Biochemist: The target is a BadM/Rrf2 family transcriptional regulator from Thermodesulfobacteriales.

Target sequence: MRISRATDYGVRLVVYLAENPKRIIPRTEIAREMDIPGEFLAKIAQNLAKAGIIEIKQGRAGGYLLRRDPSELSLLEVVEALEGEICLNVCVGKPEACHLSKNCKVHLVWEAARDGLRKLLKGIPIANLKFSL

Starting minibinder: SSFWEELFEVLTEEQLKELMDEFIETIKQLDDKEERKEAYEFFKDIFEKFNLFGGFDIFDEFEEKFEKIMKENG

Co-folded model of the target and the binder:
Amino acid sequence: MRISRATDYGVRLVVYLAENPKRIIPRTEIAREMDIPGEFLAKIAQNLAKAGIIEIKQGRAGGYLLRRDPSELSLLEVVEALEGEICLNVCVGKPEACHLSKNCKVHLVWEAARDGLRKLLKGIPIANLKFSL
Amino acid sequence: SSFWEELFEVLTEEQLKELMDEFIETIKQLDDKEERKEAYEFFKDIFEKFNLFGGFDIFDEFEEKFEKIMKENG
Repeated sequence: MRISRATDYGVRLVVYLAENPKRIIPRTEIAREMDIPGEFLAKIAQNLAKAGIIEIKQGRAGGYLLRRDPSELSLLEVVEALEGEICLNVCVGKPEACHLSKNCKVHLVWEAARDGLRKLLKGIPIANLKFSL
Repeated sequence: SSFWEELFEVLTEEQLKELMDEFIETIKQLDDKEERKEAYEFFKDIFEKFNLFGGFDIFDEFEEKFEKIMKENG
């Protein structure tokens, strides 16, 4: 599976916000507490905000705020906000790019892997994740 | 070094067995013996890559079910 460093950092961000769901948390605090390089934070936050998972607050008291209930926000939603739809093979994600997809039963294998992993991640609420340092 | 290493901590044995059973059912749909072997290795690599074999004997159970398919389907 093609999970990026940005996705790993994005999950850390969301888990930290979920521990304080009503607090606007400064980006410098998140970078420090979750060991997230600053160059990743802006893009990660933009993608999460676009997906409706967080809100970005501007100004001197600004930062990030979780917009979702951690018990109802799944790990799948966070991963797909940062990676797009999970795609394990170009044939599953972009069938037109793989000339074998319509005549190849291996496509069934890739589709099963994708759907199975999505089901696992959908079954994990963010509230269930703990990040101990 | 990533949240994938912690993912096993929040998954139940039931969830992992359901995934395994879906992979097994997919392998059964393949008519070719070599395709079934390739699918098995691919699914096994997924379990290994995401550290899904943790404190459960899912890997051994997966292997047993695969071997049963190969014996029964030639």

Structural biologist: All structures and outcomes here are computed predictions, unconfirmed by experiment.

Biochemist: What does the first step, E22Q+D31K, do to the binder?

Structural biologist: The modelled interface deteriorates. Binder Glu22 and Asp31 originally form salt bridges with target Lys119 and Lys105, respectively. A lysine facing Lys105 could be repelled, but the edited binder cannot be placed reliably, so the cause is uncertain. The starting design remains the template, the best so far.

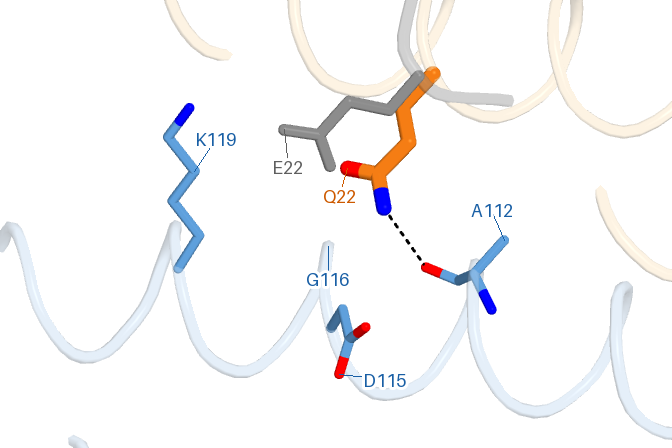
E22Q is shown with the old side chain gray, the new one orange, and target Ala112, Asp115, Gly116 and Lys119 blue. The close-ups each come from a single predicted structure, whose polar contacts are dashed; only those that persist from model to model count as bonds in the text.

Biochemist: What about W4M?

Structural biologist: It is predicted to be neutral. Methionine rests against target Ile3 as tryptophan does, suggesting that this contact needs no large ring. The template keeps Trp4.

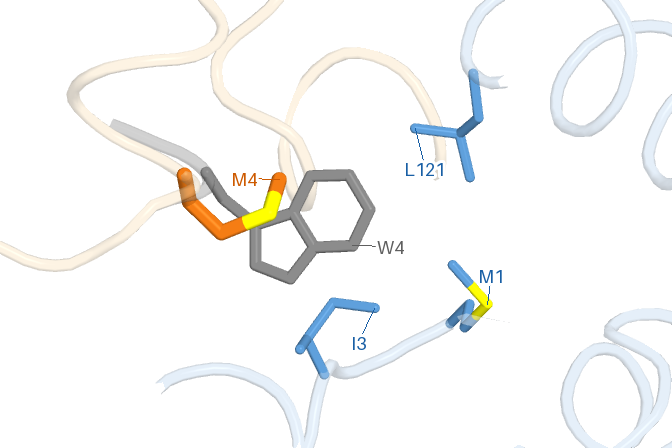
W4M is shown with target Met1, Ile3 and Leu121.

Biochemist: And F8A+E22H?

Structural biologist: The pair outperforms the template in silico and replaces it. In the binder's second helix, His22 gives up the salt bridge to target Lys119, instead touching target Ala112 and hydrogen bonding to its backbone. Binder position 8 has no consistent target contact before or after. Histidine is the tempting explanation, but neither edit is tested alone.

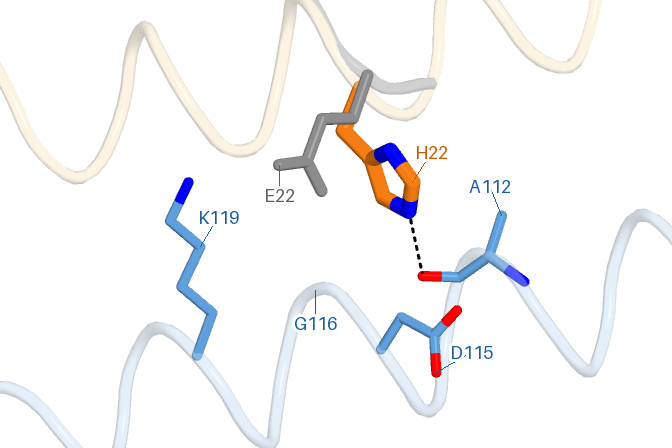
E22H appears beside target Ala112, Asp115, Gly116 and Lys119.

Biochemist: How does L7F+T26Y fare?

Structural biologist: It is predicted to diminish binding sharply and is dropped. Binder Leu7 normally nestles against target Leu121 and Ile124, and binder Thr26 against target Leu108 and Ala112. Aromatic rings may overcrowd these sites, though there is no dependable model of the new complex to check.

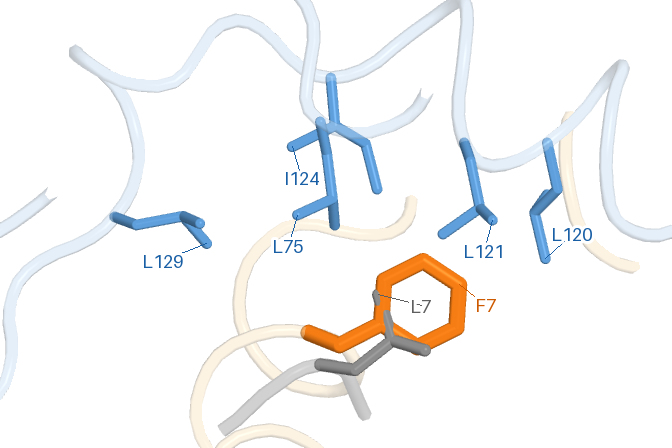
L7F is shown among target Leu75, Leu120, Leu121, Ile124 and Leu129.

Biochemist: What about L7R+T26N at the same positions?

Structural biologist: That underperforms in silico, so the template stays. Binder Arg7 leaves the hydrophobic site for a salt bridge with target Glu19 and a hydrogen bond to the target's Leu129 backbone, while binder Asn26 meets target Val109. The binder shifts, and its Phe3 loses target Ile3 and Leu75. The new polar contacts apparently cannot repay the lost packing.

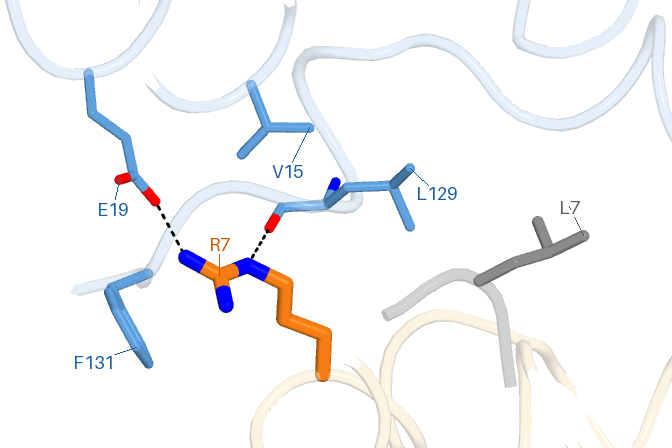
L7R is shown near target Glu19, Leu129 and Phe131, with the old binder laid onto the new pose.

Biochemist: What happens with L11F+F42M?

Structural biologist: The combination is predicted to be deleterious and is not kept. Binder Phe11 reaches the same target residues as leucine, Leu120 and Ile124. In the binder's third helix, Phe42 covers target Val109, Trp110 and Ala113, whereas methionine retains only Val109. Binder Leu7 also loses target Leu121. Reduced hydrophobic coverage may outweigh a new salt bridge from binder Glu18 to target Lys119.

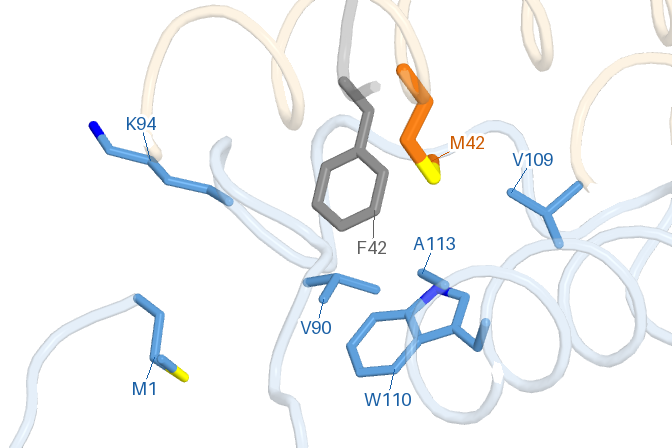
F42M appears with nearby target residues, including Val109, Trp110 and Ala113.

Biochemist: And E6M?

Structural biologist: It is predicted to boost binding and joins the template. In the binder's first helix, Glu6 contacts only target Phe131, while methionine also reaches Val11 and Lys130. A flexible nonpolar chain seems to suit this largely hydrophobic patch. Binder Ser2 also gains hydrogen bonds to target Asp8 and Arg12.

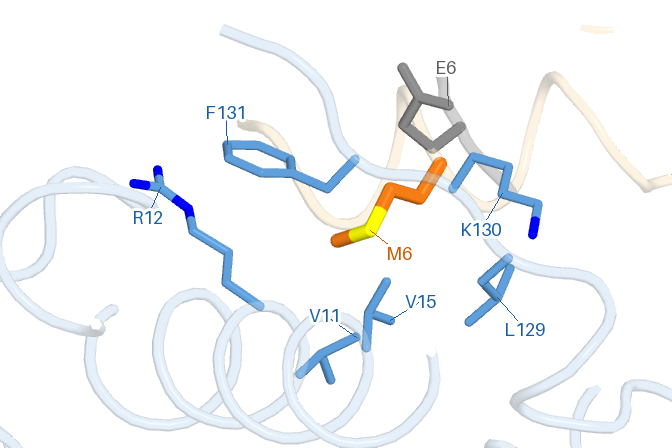
E6M is shown with target Val11, Lys130 and Phe131.

Biochemist: What does M6Q do?

Structural biologist: The modelled interface deteriorates, so Met6 stays. Glutamine keeps only target Phe131, and binder Ser2 loses its new hydrogen bonds. Glutamine is uncharged and similar in length to methionine, which suggests that nonpolar character matters here, beyond simply removing glutamate's charge.

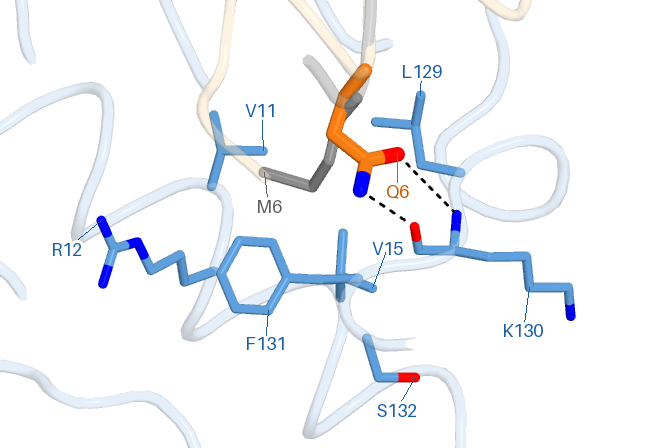
M6Q appears beside target Val11, Lys130 and Phe131.

Biochemist: How about V10T+F42R?

Structural biologist: This step underperforms in silico and is discarded. Binder Thr10 keeps valine's contacts with target Asn128 and Leu129 but loses Ile124. Binder Arg42 retains target Trp110 while losing Val109 and Ala113. Both edits bring polar groups to hydrophobic surfaces, and either could be responsible.

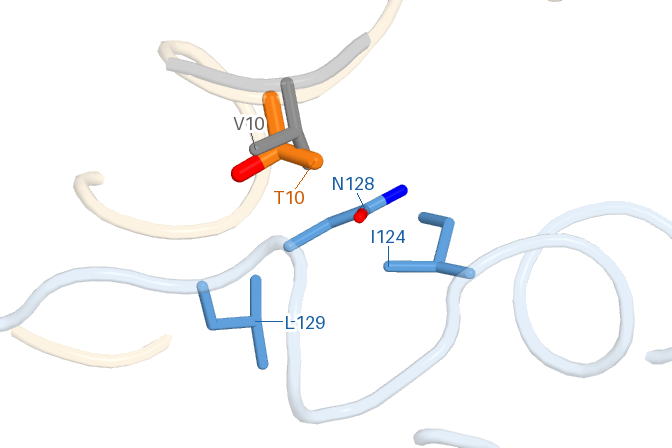
V10T is shown with target Ile124, Asn128 and Leu129.

Biochemist: What comes of F23L+K49P?

Structural biologist: The modelled interface fares about the same, leaving the template unchanged. Binder Phe23 sits against target Ala113, while leucine only grazes Ala112. Binder position 49 hardly reaches target Met1 either way. Elsewhere, binder Phe47 picks up target Ala113 and Leu117 as binder Phe42 and Ile46 release them, so gains may offset losses.

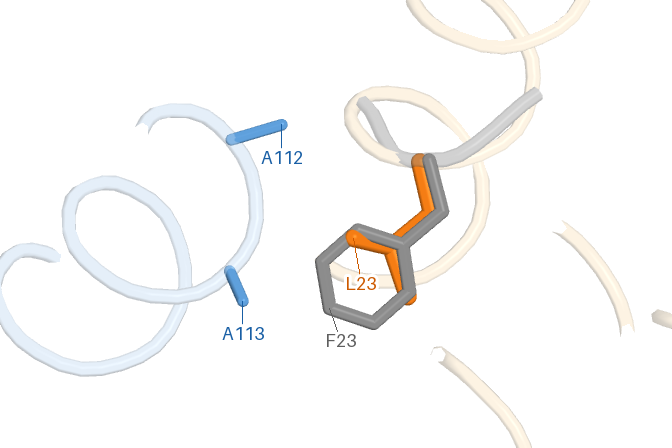
F23L appears beside target Ala112 and Ala113.

Biochemist: And V10A+F43Y?

Structural biologist: Together they are predicted to be beneficial, and both carry forward. Binder Tyr43 keeps phenylalanine's contacts with target Val109 and Ala113, loses Ala112, and adds a hydrogen bond to the Val109 backbone. Binder Ala10 largely withdraws from target Ile124, Asn128 and Leu129, and binder Asp31 loses its salt bridge. The added hydroxyl may explain the gain, but its effect is not isolated.

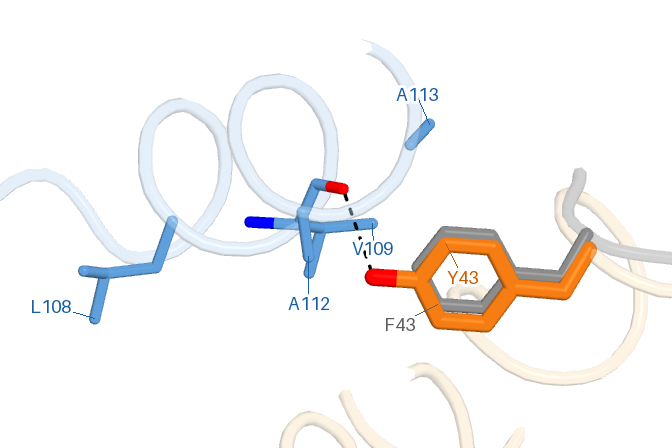
F43Y is shown with target Leu108, Val109, Ala112 and Ala113.

Biochemist: What is the result of L7R+L30T?

Structural biologist: The modelled interface deteriorates severely, and the template stands. Binder Arg7 abandons target Leu121 for the Leu129 backbone, and the binder shifts again, pulling its Phe3 off target Ile3 and Asp8. In a binder loop, Thr30 loses leucine's contacts with target Lys105 and Val109. Every replacement of Leu7 accompanies a setback, suggesting an anchoring role, although each comes with another edit.

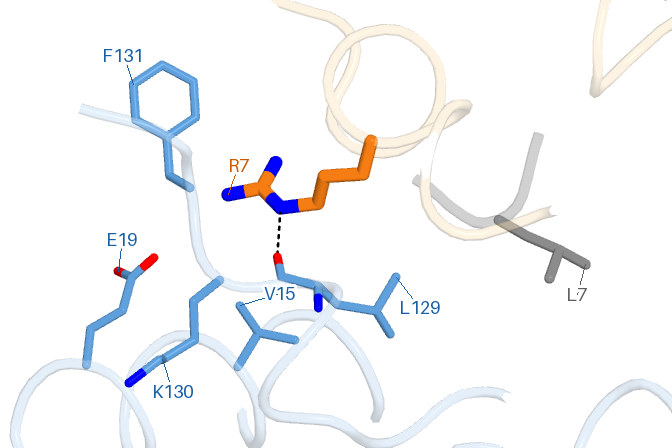
L7R appears near target Leu129, Lys130 and Phe131, with the old binder superimposed on the new pose.

Biochemist: How does F3I+F50L do?

Structural biologist: It is predicted to diminish binding, so both phenylalanines stay. Binder Ile3 holds on to target Asp8 and Val11 but misses Ile3, Leu75 and Val79, which the ring reaches. Binder Leu50 only brushes target Met1 and Leu117, where phenylalanine makes fuller contact. The smaller side chains probably leave hydrophobic space unfilled.

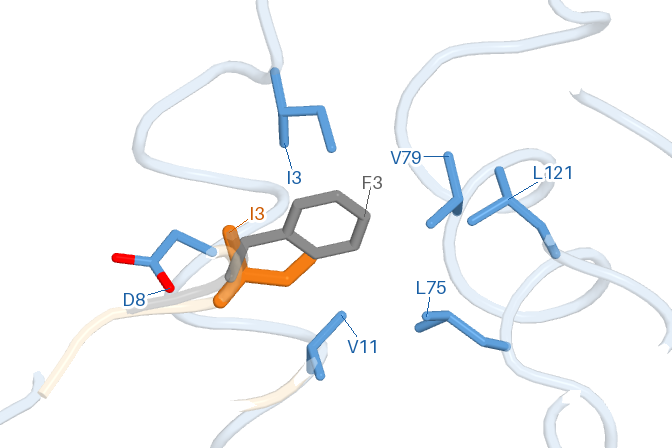
F3I is shown among target Ile3, Asp8, Val11, Leu75 and Val79.

Biochemist: What about H22F+R36M?

Structural biologist: The pair is predicted to be neutral and is not adopted. Binder Phe22 loses histidine's hydrogen bond but lies across target Ala112, Asp115 and Gly116, perhaps an even trade. Neither residue at binder position 36 engages the target consistently.

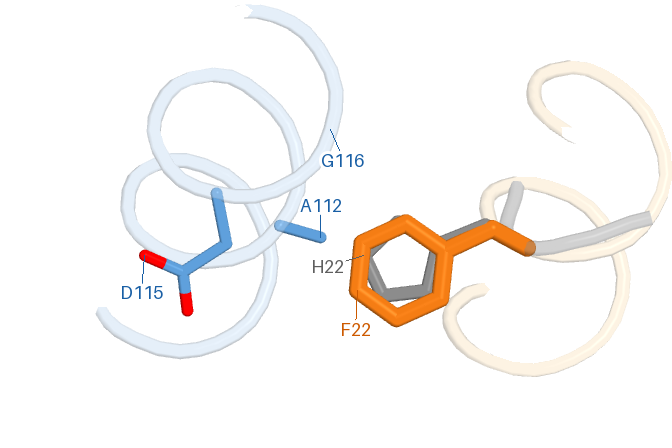
H22F appears beside target Ala112, Asp115 and Gly116.

Biochemist: And S2Y+T26I?

Structural biologist: It underperforms in silico and is set aside. Binder Tyr2 touches target Arg12 and Phe131 and bonds to Asp8 through its backbone, but serine's side-chain hydrogen bonds disappear. Binder Ile26 adds contact with target Val109, while binder His22 loses its bond to target Ala112. The lost hydrogen bonds may cost more than the added packing and the restored salt bridge of binder Asp31 return.

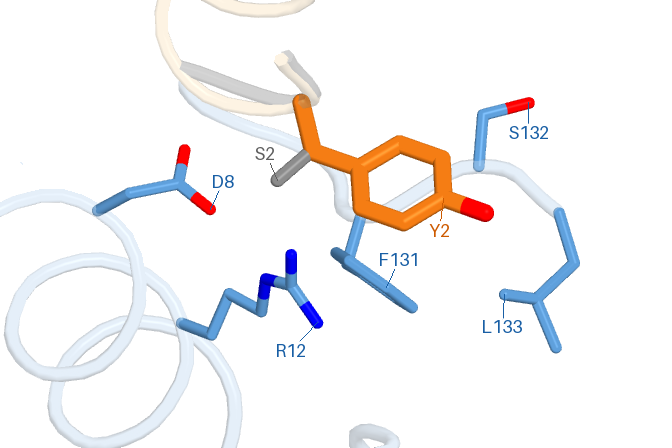
S2Y is shown with target Asp8, Arg12 and Phe131.

Biochemist: What does L11A+D45E do?

Structural biologist: The modelled interface improves, making this the template. In a binder loop, Ala11 retains little of leucine's contact with target Leu120 and Ile124, while binder Gln15 and Phe50 now reach Leu120. Binder position 45 has no persistent target contact in either form. The smaller residue may let others settle closer, but the contacts do not establish the cause.

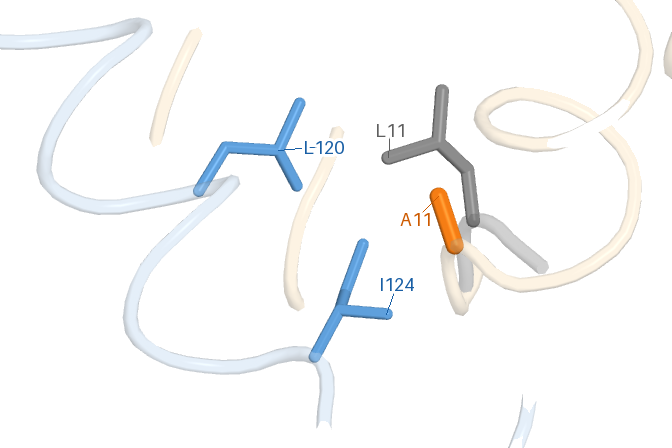
L11A appears beside target Leu120 and Ile124.

Biochemist: Which design is best overall?

Structural biologist: The one carrying E6M+F8A+V10A+L11A+E22H+F43Y+D45E, which far outperforms the start in silico and has a confidently predicted interface.

Its sequence: SSFWEMLAEAATEEQLKELMDHFIETIKQLDDKEERKEAYEFYKEIFEKFNLFGGFDIFDEFEEKFEKIMKENG

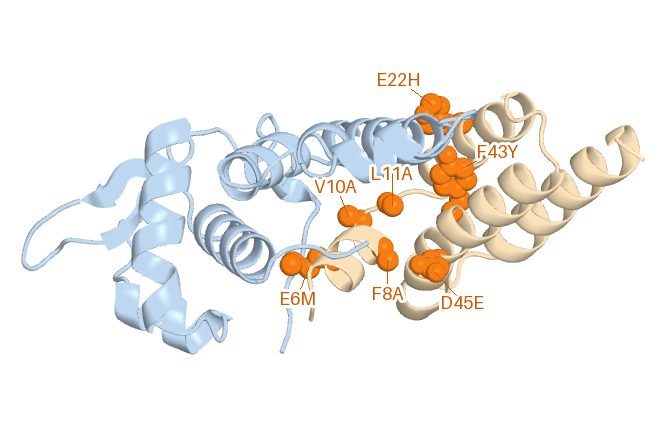
The final complex is shown with the target pale blue, the binder pale orange, and side chains that differ from the start as orange spheres.

Biochemist: So what does this target want from a binder?

Structural biologist: The predictions favor well-fitted hydrophobic side chains in two regions. On the binder's first helix, that means an aromatic ring at position 3 reaching target Leu75 and Val79, methionine at 6 against target Val11 and Phe131, and leucine at 7 beside target Leu121. Along the target helix from Val109 to Leu120, they favor binder phenylalanines at 42 and 50 and tyrosine at 43, with histidine or phenylalanine at 22 and a compact threonine at 26. Alanine suffices at binder positions 10 and 11.

They disfavor polar residues at binder position 6, arginine or extra bulk at 7, and losing the rings at 3, 42 or 50. New salt bridges do not appear to make up for lost packing. The preference at position 6 has the cleanest support, since the others rest on paired edits.